User: The target is bacterial 5-hydroxyisourate hydrolase.

Target sequence: MAGRLTTHVLDTVHGTPASGVAVTLCDQDGNEIASGTTNADGRLDGPILDGDTFLPGRYTLEFGAGDYFRRVGLDLPEPAFLDVVVIAFGIADASSHYHVPLLISPYSYSTYRGS

Starting binder: GPIPNDPRLKKVPAKLNGKPVEAVLAYVYDEDGKVKITAATVLLDKNYKLEIKGKEPIDATGKKKIKLTATATIFKDKTGAPTVETMDVEFDLQ

Computed backbone of the complex, before any changes:
């Protein structure tokens, strides 16, 4: 038990958390299994997945980066180069915390497994 | 194996080709407690933004300044395509 999936989104252009970013978790078949919106700290108010539904498998996280940057005032092309950022990842150990931070700018992002 | 901690942002004084600016550094602590800078963005004014990326994280542990020559992608608001320039960059970590 006790495993969970969390994320943290940071805006490297403005040096702030990325608040109000839409986050969607999908299973390997593309079915949405959870969603949320980042709070003022660029986090969700809890894990995006935990408890009995936190299972080993292949997943994707989708982040609405283009909508975020337009909302905070950047004048981006249509469509934005990084419109929806998609991270495909695996969970092998359902007893572990999987933390997936995302650093975004309009033309690049980085992610890694954090703690 | 060791997992880097959650990323952090810090605004620092910086210089681009000797001109004072403000930069946003992204950094982590690695498994040995070293400070690794993973990205930098320079805020030149409200409409002019520059992103600086290196191939490797920069070890900033215990350093007061970081000096490097970097390739910078310059993103103006809606004016044309971004441009790429080589610049001398200095970050003041104090």
């Amino acid at each position: 038990m006790a495993g969970r999936l969390t994320t943290h989104v940071l805006d490297t252009v403005h040096g702030t958390p990325a608040s109000g970013v839409a986050v969607t978790l999908c299973d390997q078949d593309g079915n949405e299994i959870a969603s949320g919106t980042t709070n003022a700290d660029g986090r969700l108010d809890g894990p995006i997945l935990d408890g009995d539904t936190f299972l080993p498998g292949r997943y994707t996280l989708e982040f609405g980066a283009g909508d975020y940057f337009r909302r905070v005032g950047l004048d981006l092309p249509e469509p934005a180069f990084l419109d929806v950022v998609v991270i495909a990842f695996g969970i092998a150990d359902a007893s572990s915390h999987y933390h997936v931070p995302l650093l975004i700018s309009p033309y690049s992002y980085s992610t890694y497994r954090g703690s | 194996g060791p997992i880097p901690n959650d990323p952090r942002l810090k605004k620092v004084p910086a210089k681009l080709n000797g001109k004072p600016v403000e930069a946003v550094l992204a950094y982590v602590y690695d498994e040995d407690g070293k400070v690794k800078i993973t990205a930098a963005t320079v805020l030149l004014d409200k409409n002019y933004k520059l992103e600086i990326k290196g191939k490797e994280p920069i070890d900033a542990t215990g350093k007061k300044k970081i000096k490097l020559t970097a390739t910078a992608t310059i993103f103006k608001d809606k004016t044309g395509a971004p441009t790429v320039e080589t610049m001398d960059v200095e970050f003041d970590l104090q």

All structures and outcomes here come from computational prediction rather than measurement.

If the binder takes D6H and E51K together, what outcome do you anticipate?

Advisor: A large decline in predicted binding. Binder D6 hydrogen-bonds to target H8 and H99 and forms a salt bridge with target R43, while binder E51 hydrogen-bonds to target S108. The mutant cannot be placed reliably on the target. Losing the charge pair is a plausible cause, but either replacement could be responsible. The starting binder remains the incumbent, the best design so far.

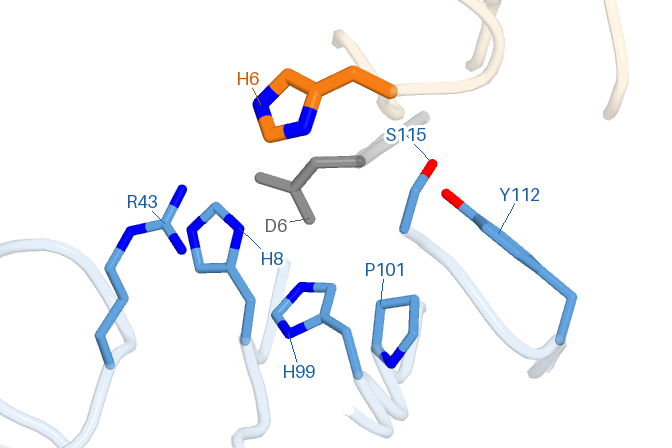
D6H near target H8, R43 and H99, with the old side chain gray, the new one orange and target residues blue. Throughout, dashed lines are the polar contacts of just the one model drawn; a bond that most other predictions lack is treated as absent in the text.

User: What happens to binding if we go with L9Y?

Advisor: It is predicted to weaken. L9, on the binder's first strand, rests against target L10, G15 and T16. With tyrosine, no dependable binding arrangement emerges, perhaps because the ring is too bulky for that surface.

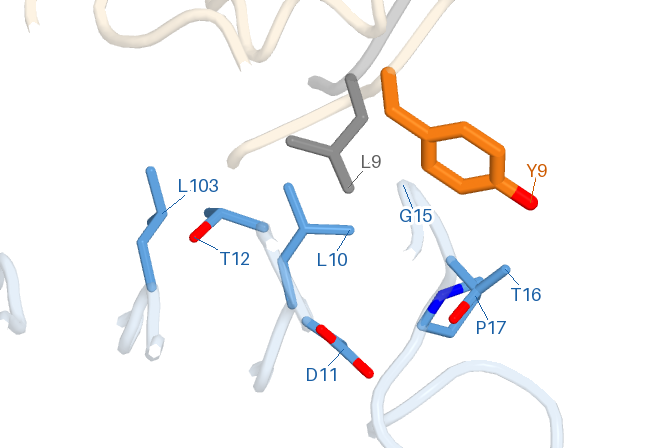
L9Y beside target L10, G15 and T16.

User: How does the L43F mutant bind compared with the incumbent?

Advisor: About equally well, by prediction. Leucine and phenylalanine on the binder's third strand both lie against target V13, so the larger ring finds no additional partner. Leucine stays.

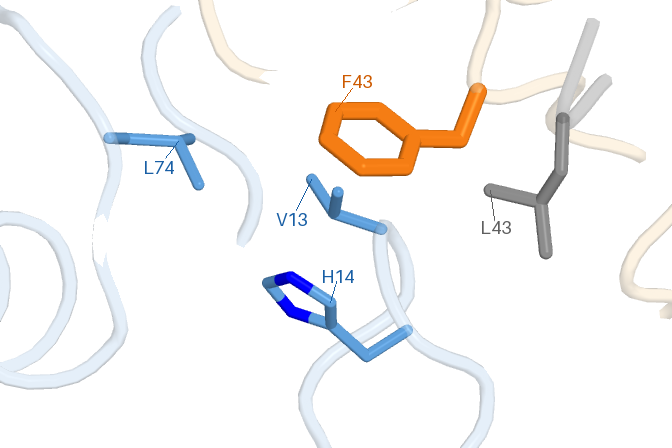
L43F with target V13, H14 and L74.

User: Do A39E and F75Y together make the binder less effective?

Advisor: No, it is predicted to be far more effective, and this mutant becomes the incumbent. On the binder's third strand, A39 has no lasting contact, whereas E39 reaches target S110 with a hydrogen bond. Binder K53 also gains a bond to that serine. Binder position 75 sits against target Y107 with either ring. The new bonds suggest that glutamate matters, though this pair cannot separate the two replacements.

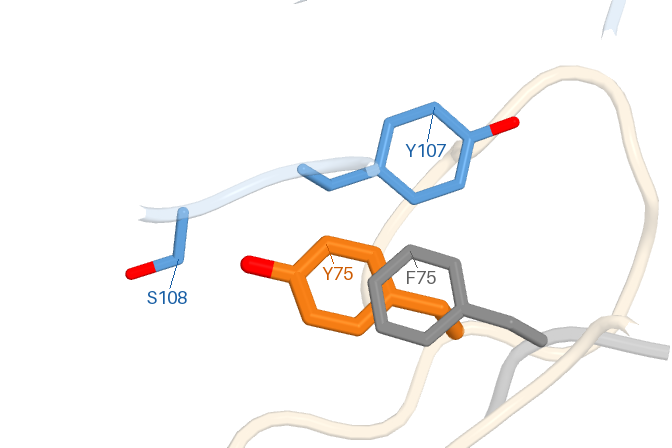
F75Y next to target Y107 and S108.

User: What is the consequence of P7V with R8V?

Advisor: A steep predicted decline. The binder's loop residue P7 nestles against target L10, P101 and L103. Valine keeps only L103 of these and touches target Y112. Binder R8 merely grazes target L10, and V8 has no consistent partner. Proline's shape and rigidity may hold the loop in place, but the two effects are entangled.

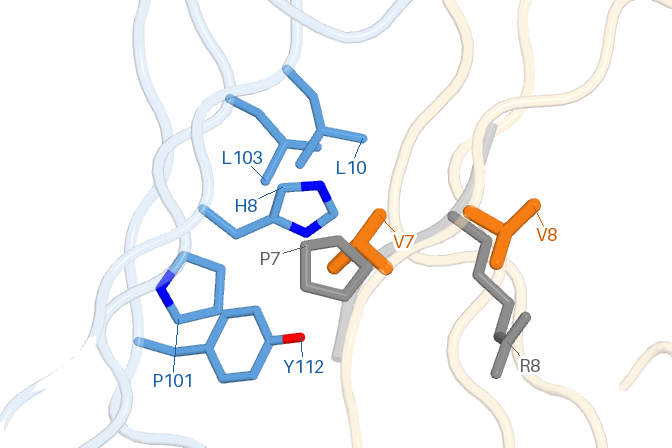
P7V and R8V with target L10, P101, L103 and Y112.

User: What would you anticipate from D6S with K53L?

Advisor: Much weaker predicted binding. Binder S6 keeps the hydrogen bonds to target H8 and H99 but lacks the charge to pair with target R43. Binder L53 gives up lysine's hydrogen bonds to target S108 and S110. Either polar loss could account for the drop.

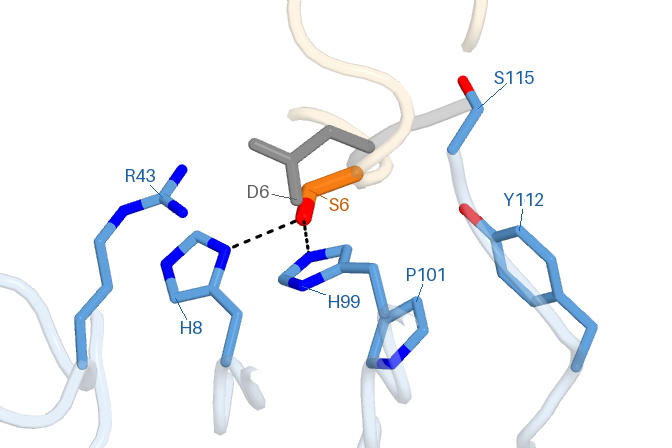
D6S among target H8, R43 and H99.

User: What happens if we go with L9N?

Advisor: Predicted binding gets far weaker. In the incumbent, binder L9 covers target L10, T12, G15 and T16, while the mutant has no trustworthy placement. A short, polar side chain probably cannot supply the same packing.

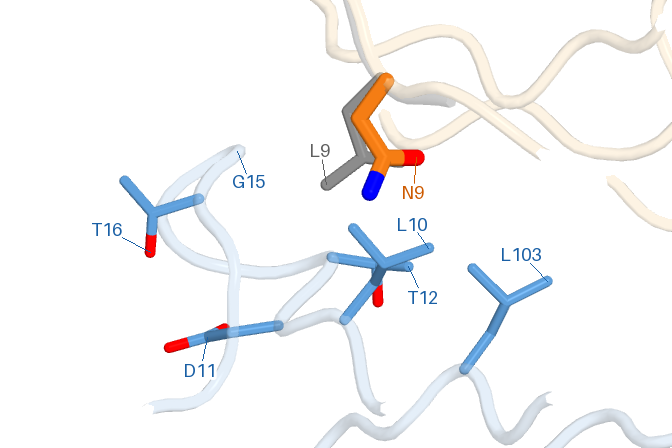
L9N, overlaid on the earlier design's pose, with target L10, T12, G15 and T16.

User: How does the E39S mutant compare with the incumbent?

Advisor: It is modelled to bind much more weakly. Serine at binder position 39 loses the hydrogen bond to target S110, presumably because it is too short to reach. Since binder Y75 is still present, this single replacement shows that the glutamate matters in its own right.

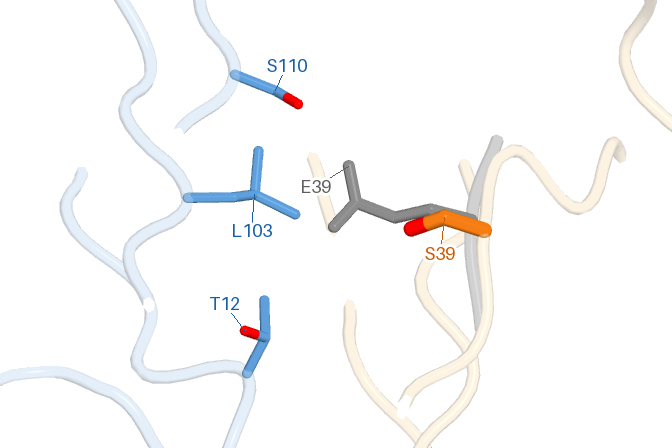
E39S with target T12, L103 and S110.

User: Does D77L make the binder less effective?

Advisor: No, more effective in the prediction, and L77 joins the incumbent. The binder's loop residue D77 only brushes target Y107. Leucine settles against target L76 and P106, and its backbone hydrogen-bonds to Y107. Another backbone bond to that tyrosine shifts from binder K78 to G80. This nonpolar patch seems to suit a hydrocarbon side chain better than a carboxylate.

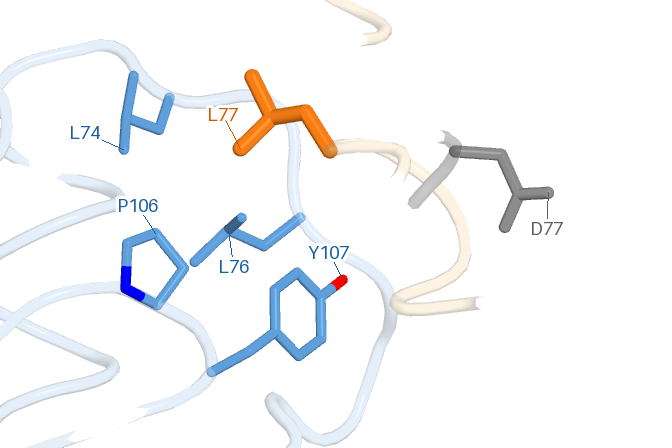
D77L, with the old binder overlaid on the new pose, near target L76, P106 and Y107.

User: In a word or two, what is the consequence of L77S?

Advisor: Predicted decline. Binder S77 loses the packing with target L76 and P106, and the backbone bonds from binder positions 77 and 80 to target Y107 disappear. This suggests that leucine's benefit involves its nonpolar bulk, beyond simply removing a charge.

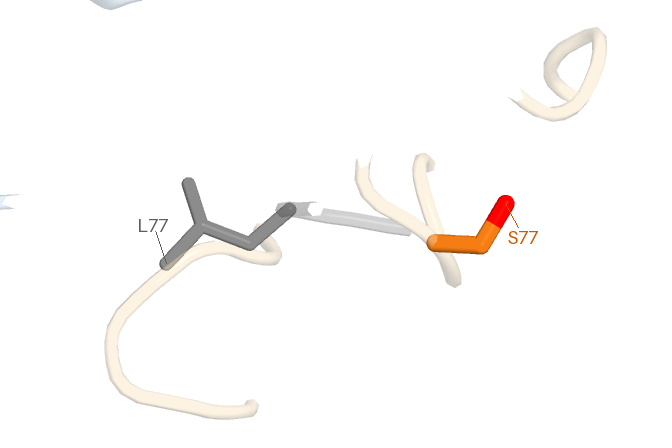
L77S, with the old binder overlaid on the new pose and no target residue near enough to draw.

User: What outcome would you expect from L9V?

Advisor: Essentially no change in predicted binding. Binder V9 loses touch with target T12 but still meets L10, G15 and T16. A smaller aliphatic group appears sufficient, though the incumbent keeps leucine.

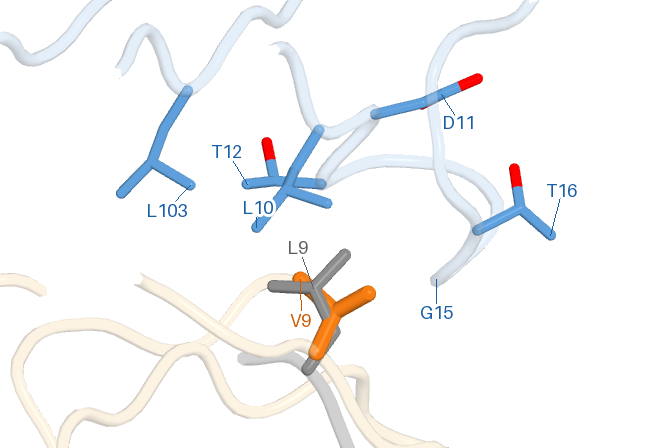
L9V with target L10, T12, G15 and T16.

User: What happens with N5D and E31K together?

Advisor: Binding is expected to weaken. Binder N5 leans on target G114, whereas D5 hydrogen-bonds to target S115 and, through its backbone, to Y112. In another binder loop, K31 loses glutamate's faint contact with target S115. Binder L77 also slips off target P106. These mixed changes do not clearly explain the decline or single out either replacement.

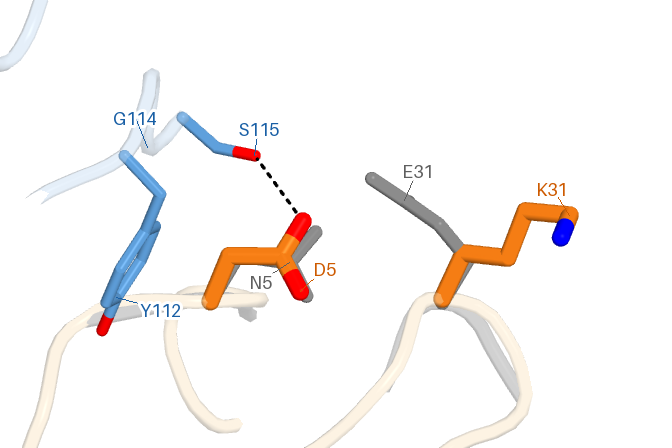
N5D and E31K near target Y112, G114 and S115.

User: How does a mutant with E51N and K53Y compare with the incumbent?

Advisor: It is predicted to bind about as well, and neither replacement is kept. E51, on the binder's fourth strand, hydrogen-bonds to target S105 and S108, which the shorter asparagine scarcely reaches. Binder Y53 preserves lysine's hydrogen bond to target S108.

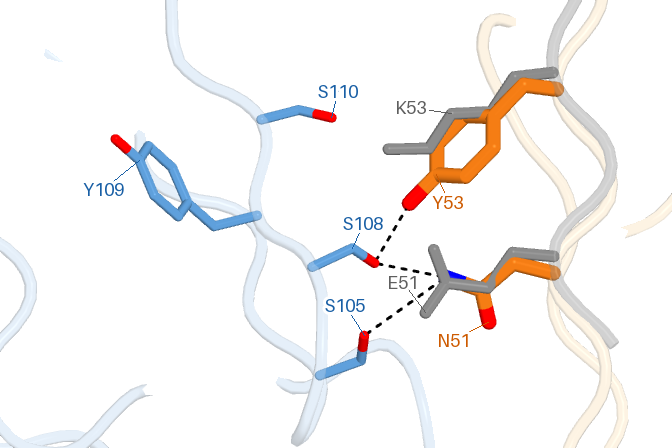
E51N and K53Y with target S105, S108, Y109 and S110.

User: Do D6Q and V28A make the binder less effective?

Advisor: Yes, less effective by prediction. Binder Q6 hydrogen-bonds to target R43 and the backbone of S115, but loses the salt bridge and both histidine bonds. Binder position 28 only skims target Y112 with either side chain. The contacts point toward D6Q, although it is not isolated here.

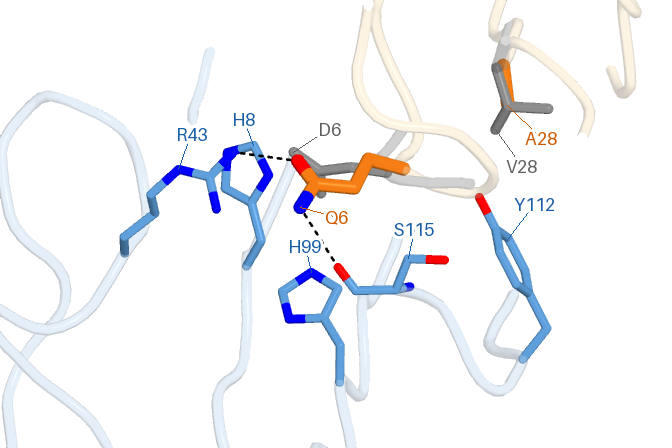
D6Q and V28A with target H8, R43, H99, Y112 and S115.

User: In a word or two, what is the consequence of P4N?

Advisor: None predicted. The binder loop loses the backbone hydrogen bond from P4 to target S115, while binder N5 gains bonds to that same residue, which may compensate. Proline stays.

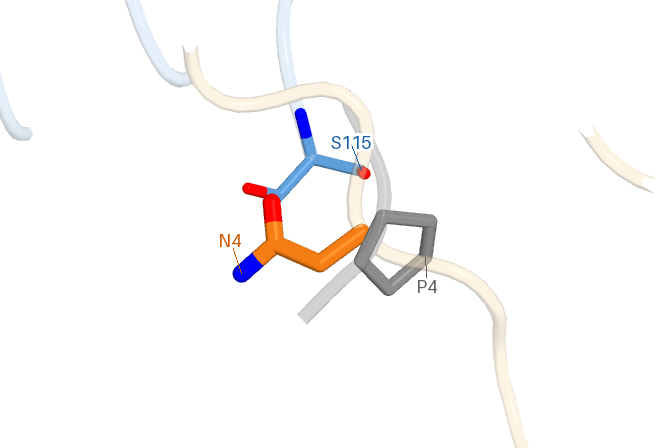
P4N beside target S115.

User: What would you anticipate from E51N alone?

Advisor: Essentially unchanged predicted binding, so the incumbent stands. The hydrogen bonds from binder E51 to target S105 and S108 again fade to marginal contacts. They appear dispensable even without tyrosine at binder position 53.

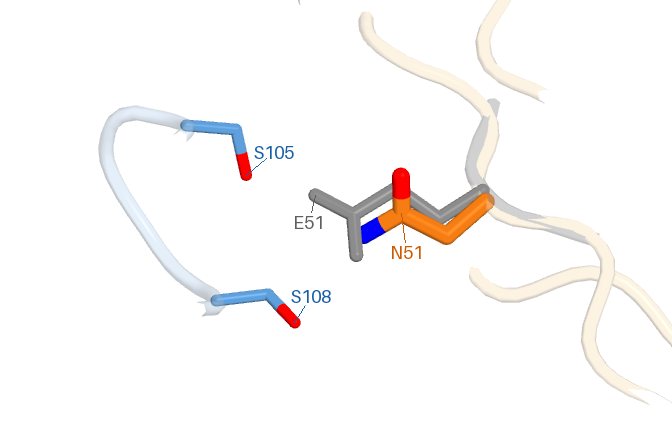
E51N near target S105 and S108.

User: What happens if we go with K49L?

Advisor: Predicted binding improves, making this mutant the incumbent. K49, on the binder's fourth strand, lies against target V13, S105 and P106 and hydrogen-bonds to S105. Leucine keeps only the V13 and P106 contacts, and binder L77 loses its own with P106. The gain may come from covering nonpolar surface without bringing a charge along.

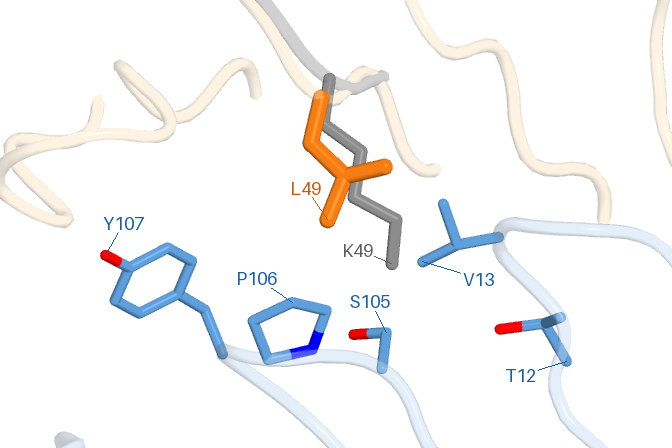
K49L with target V13, S105 and P106.

User: How does the L9Q mutant compare with the incumbent?

Advisor: Its computed binding is about the same, so leucine stays. Binder Q9 still rests on target L10 and G15, loses T12, and hydrogen-bonds to the backbone of T16. Being longer than asparagine may let glutamine keep some packing while finding a partner for its amide.

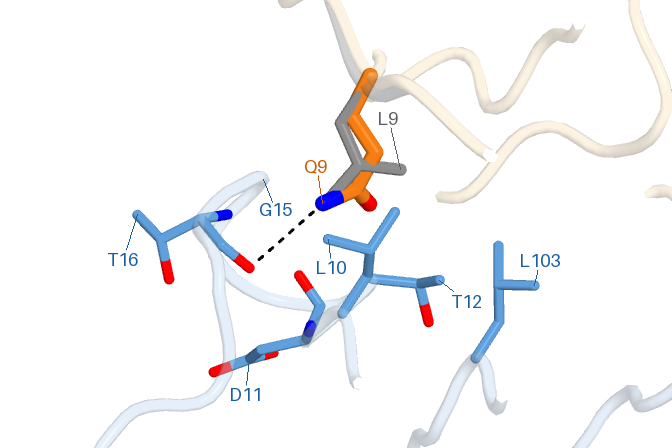
L9Q with target L10, T12, G15 and T16.

User: Which design is best overall?

Advisor: The one carrying A39E, K49L, F75Y and D77L. It is predicted to bind far better than the starting binder, and its interface is modelled with confidence.

Final sequence: GPIPNDPRLKKVPAKLNGKPVEAVLAYVYDEDGKVKITEATVLLDKNYLLEIKGKEPIDATGKKKIKLTATATIYKLKTGAPTVETMDVEFDLQ

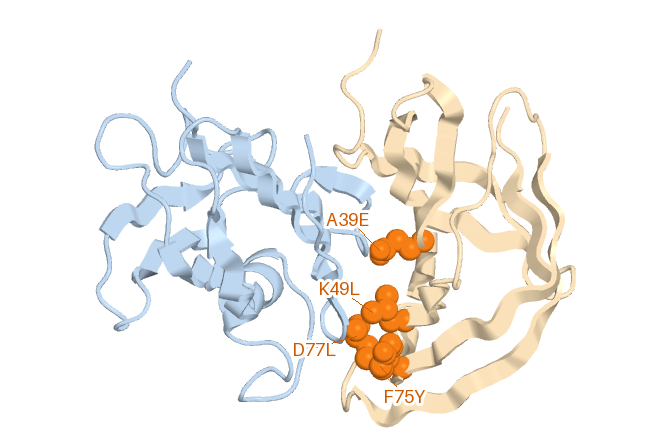
The final complex, with the target pale blue, the binder pale orange and side chains that differ from the start as orange spheres.

User: What does this target want from a binder?

Advisor: The predictions favor glutamate at binder position 39, long enough to reach target S110, and leucines at binder positions 49 and 77, against target V13 and P106 and against target L76, respectively. Single replacements support all three. Binder position 9 needs a side chain that fits over target L10 and G15: leucine, valine or glutamine.

With less certainty, because the evidence comes from paired replacements, they favor binder D6 amid target H8, H99 and R43, and binder P7 against target L10, P101 and L103. The best design also has an aromatic ring at binder position 75 against target Y107 and a hydrogen-bonding side chain at binder position 53, though neither is assessed alone. Binder positions 4, 43 and 51 tolerate P4N, L43F and E51N.

In the binder, the predictions argue against serine at 39, aspartate or serine at 77, and tyrosine or asparagine at 9, and more tentatively against giving up the charge of D6 or the ring of P7.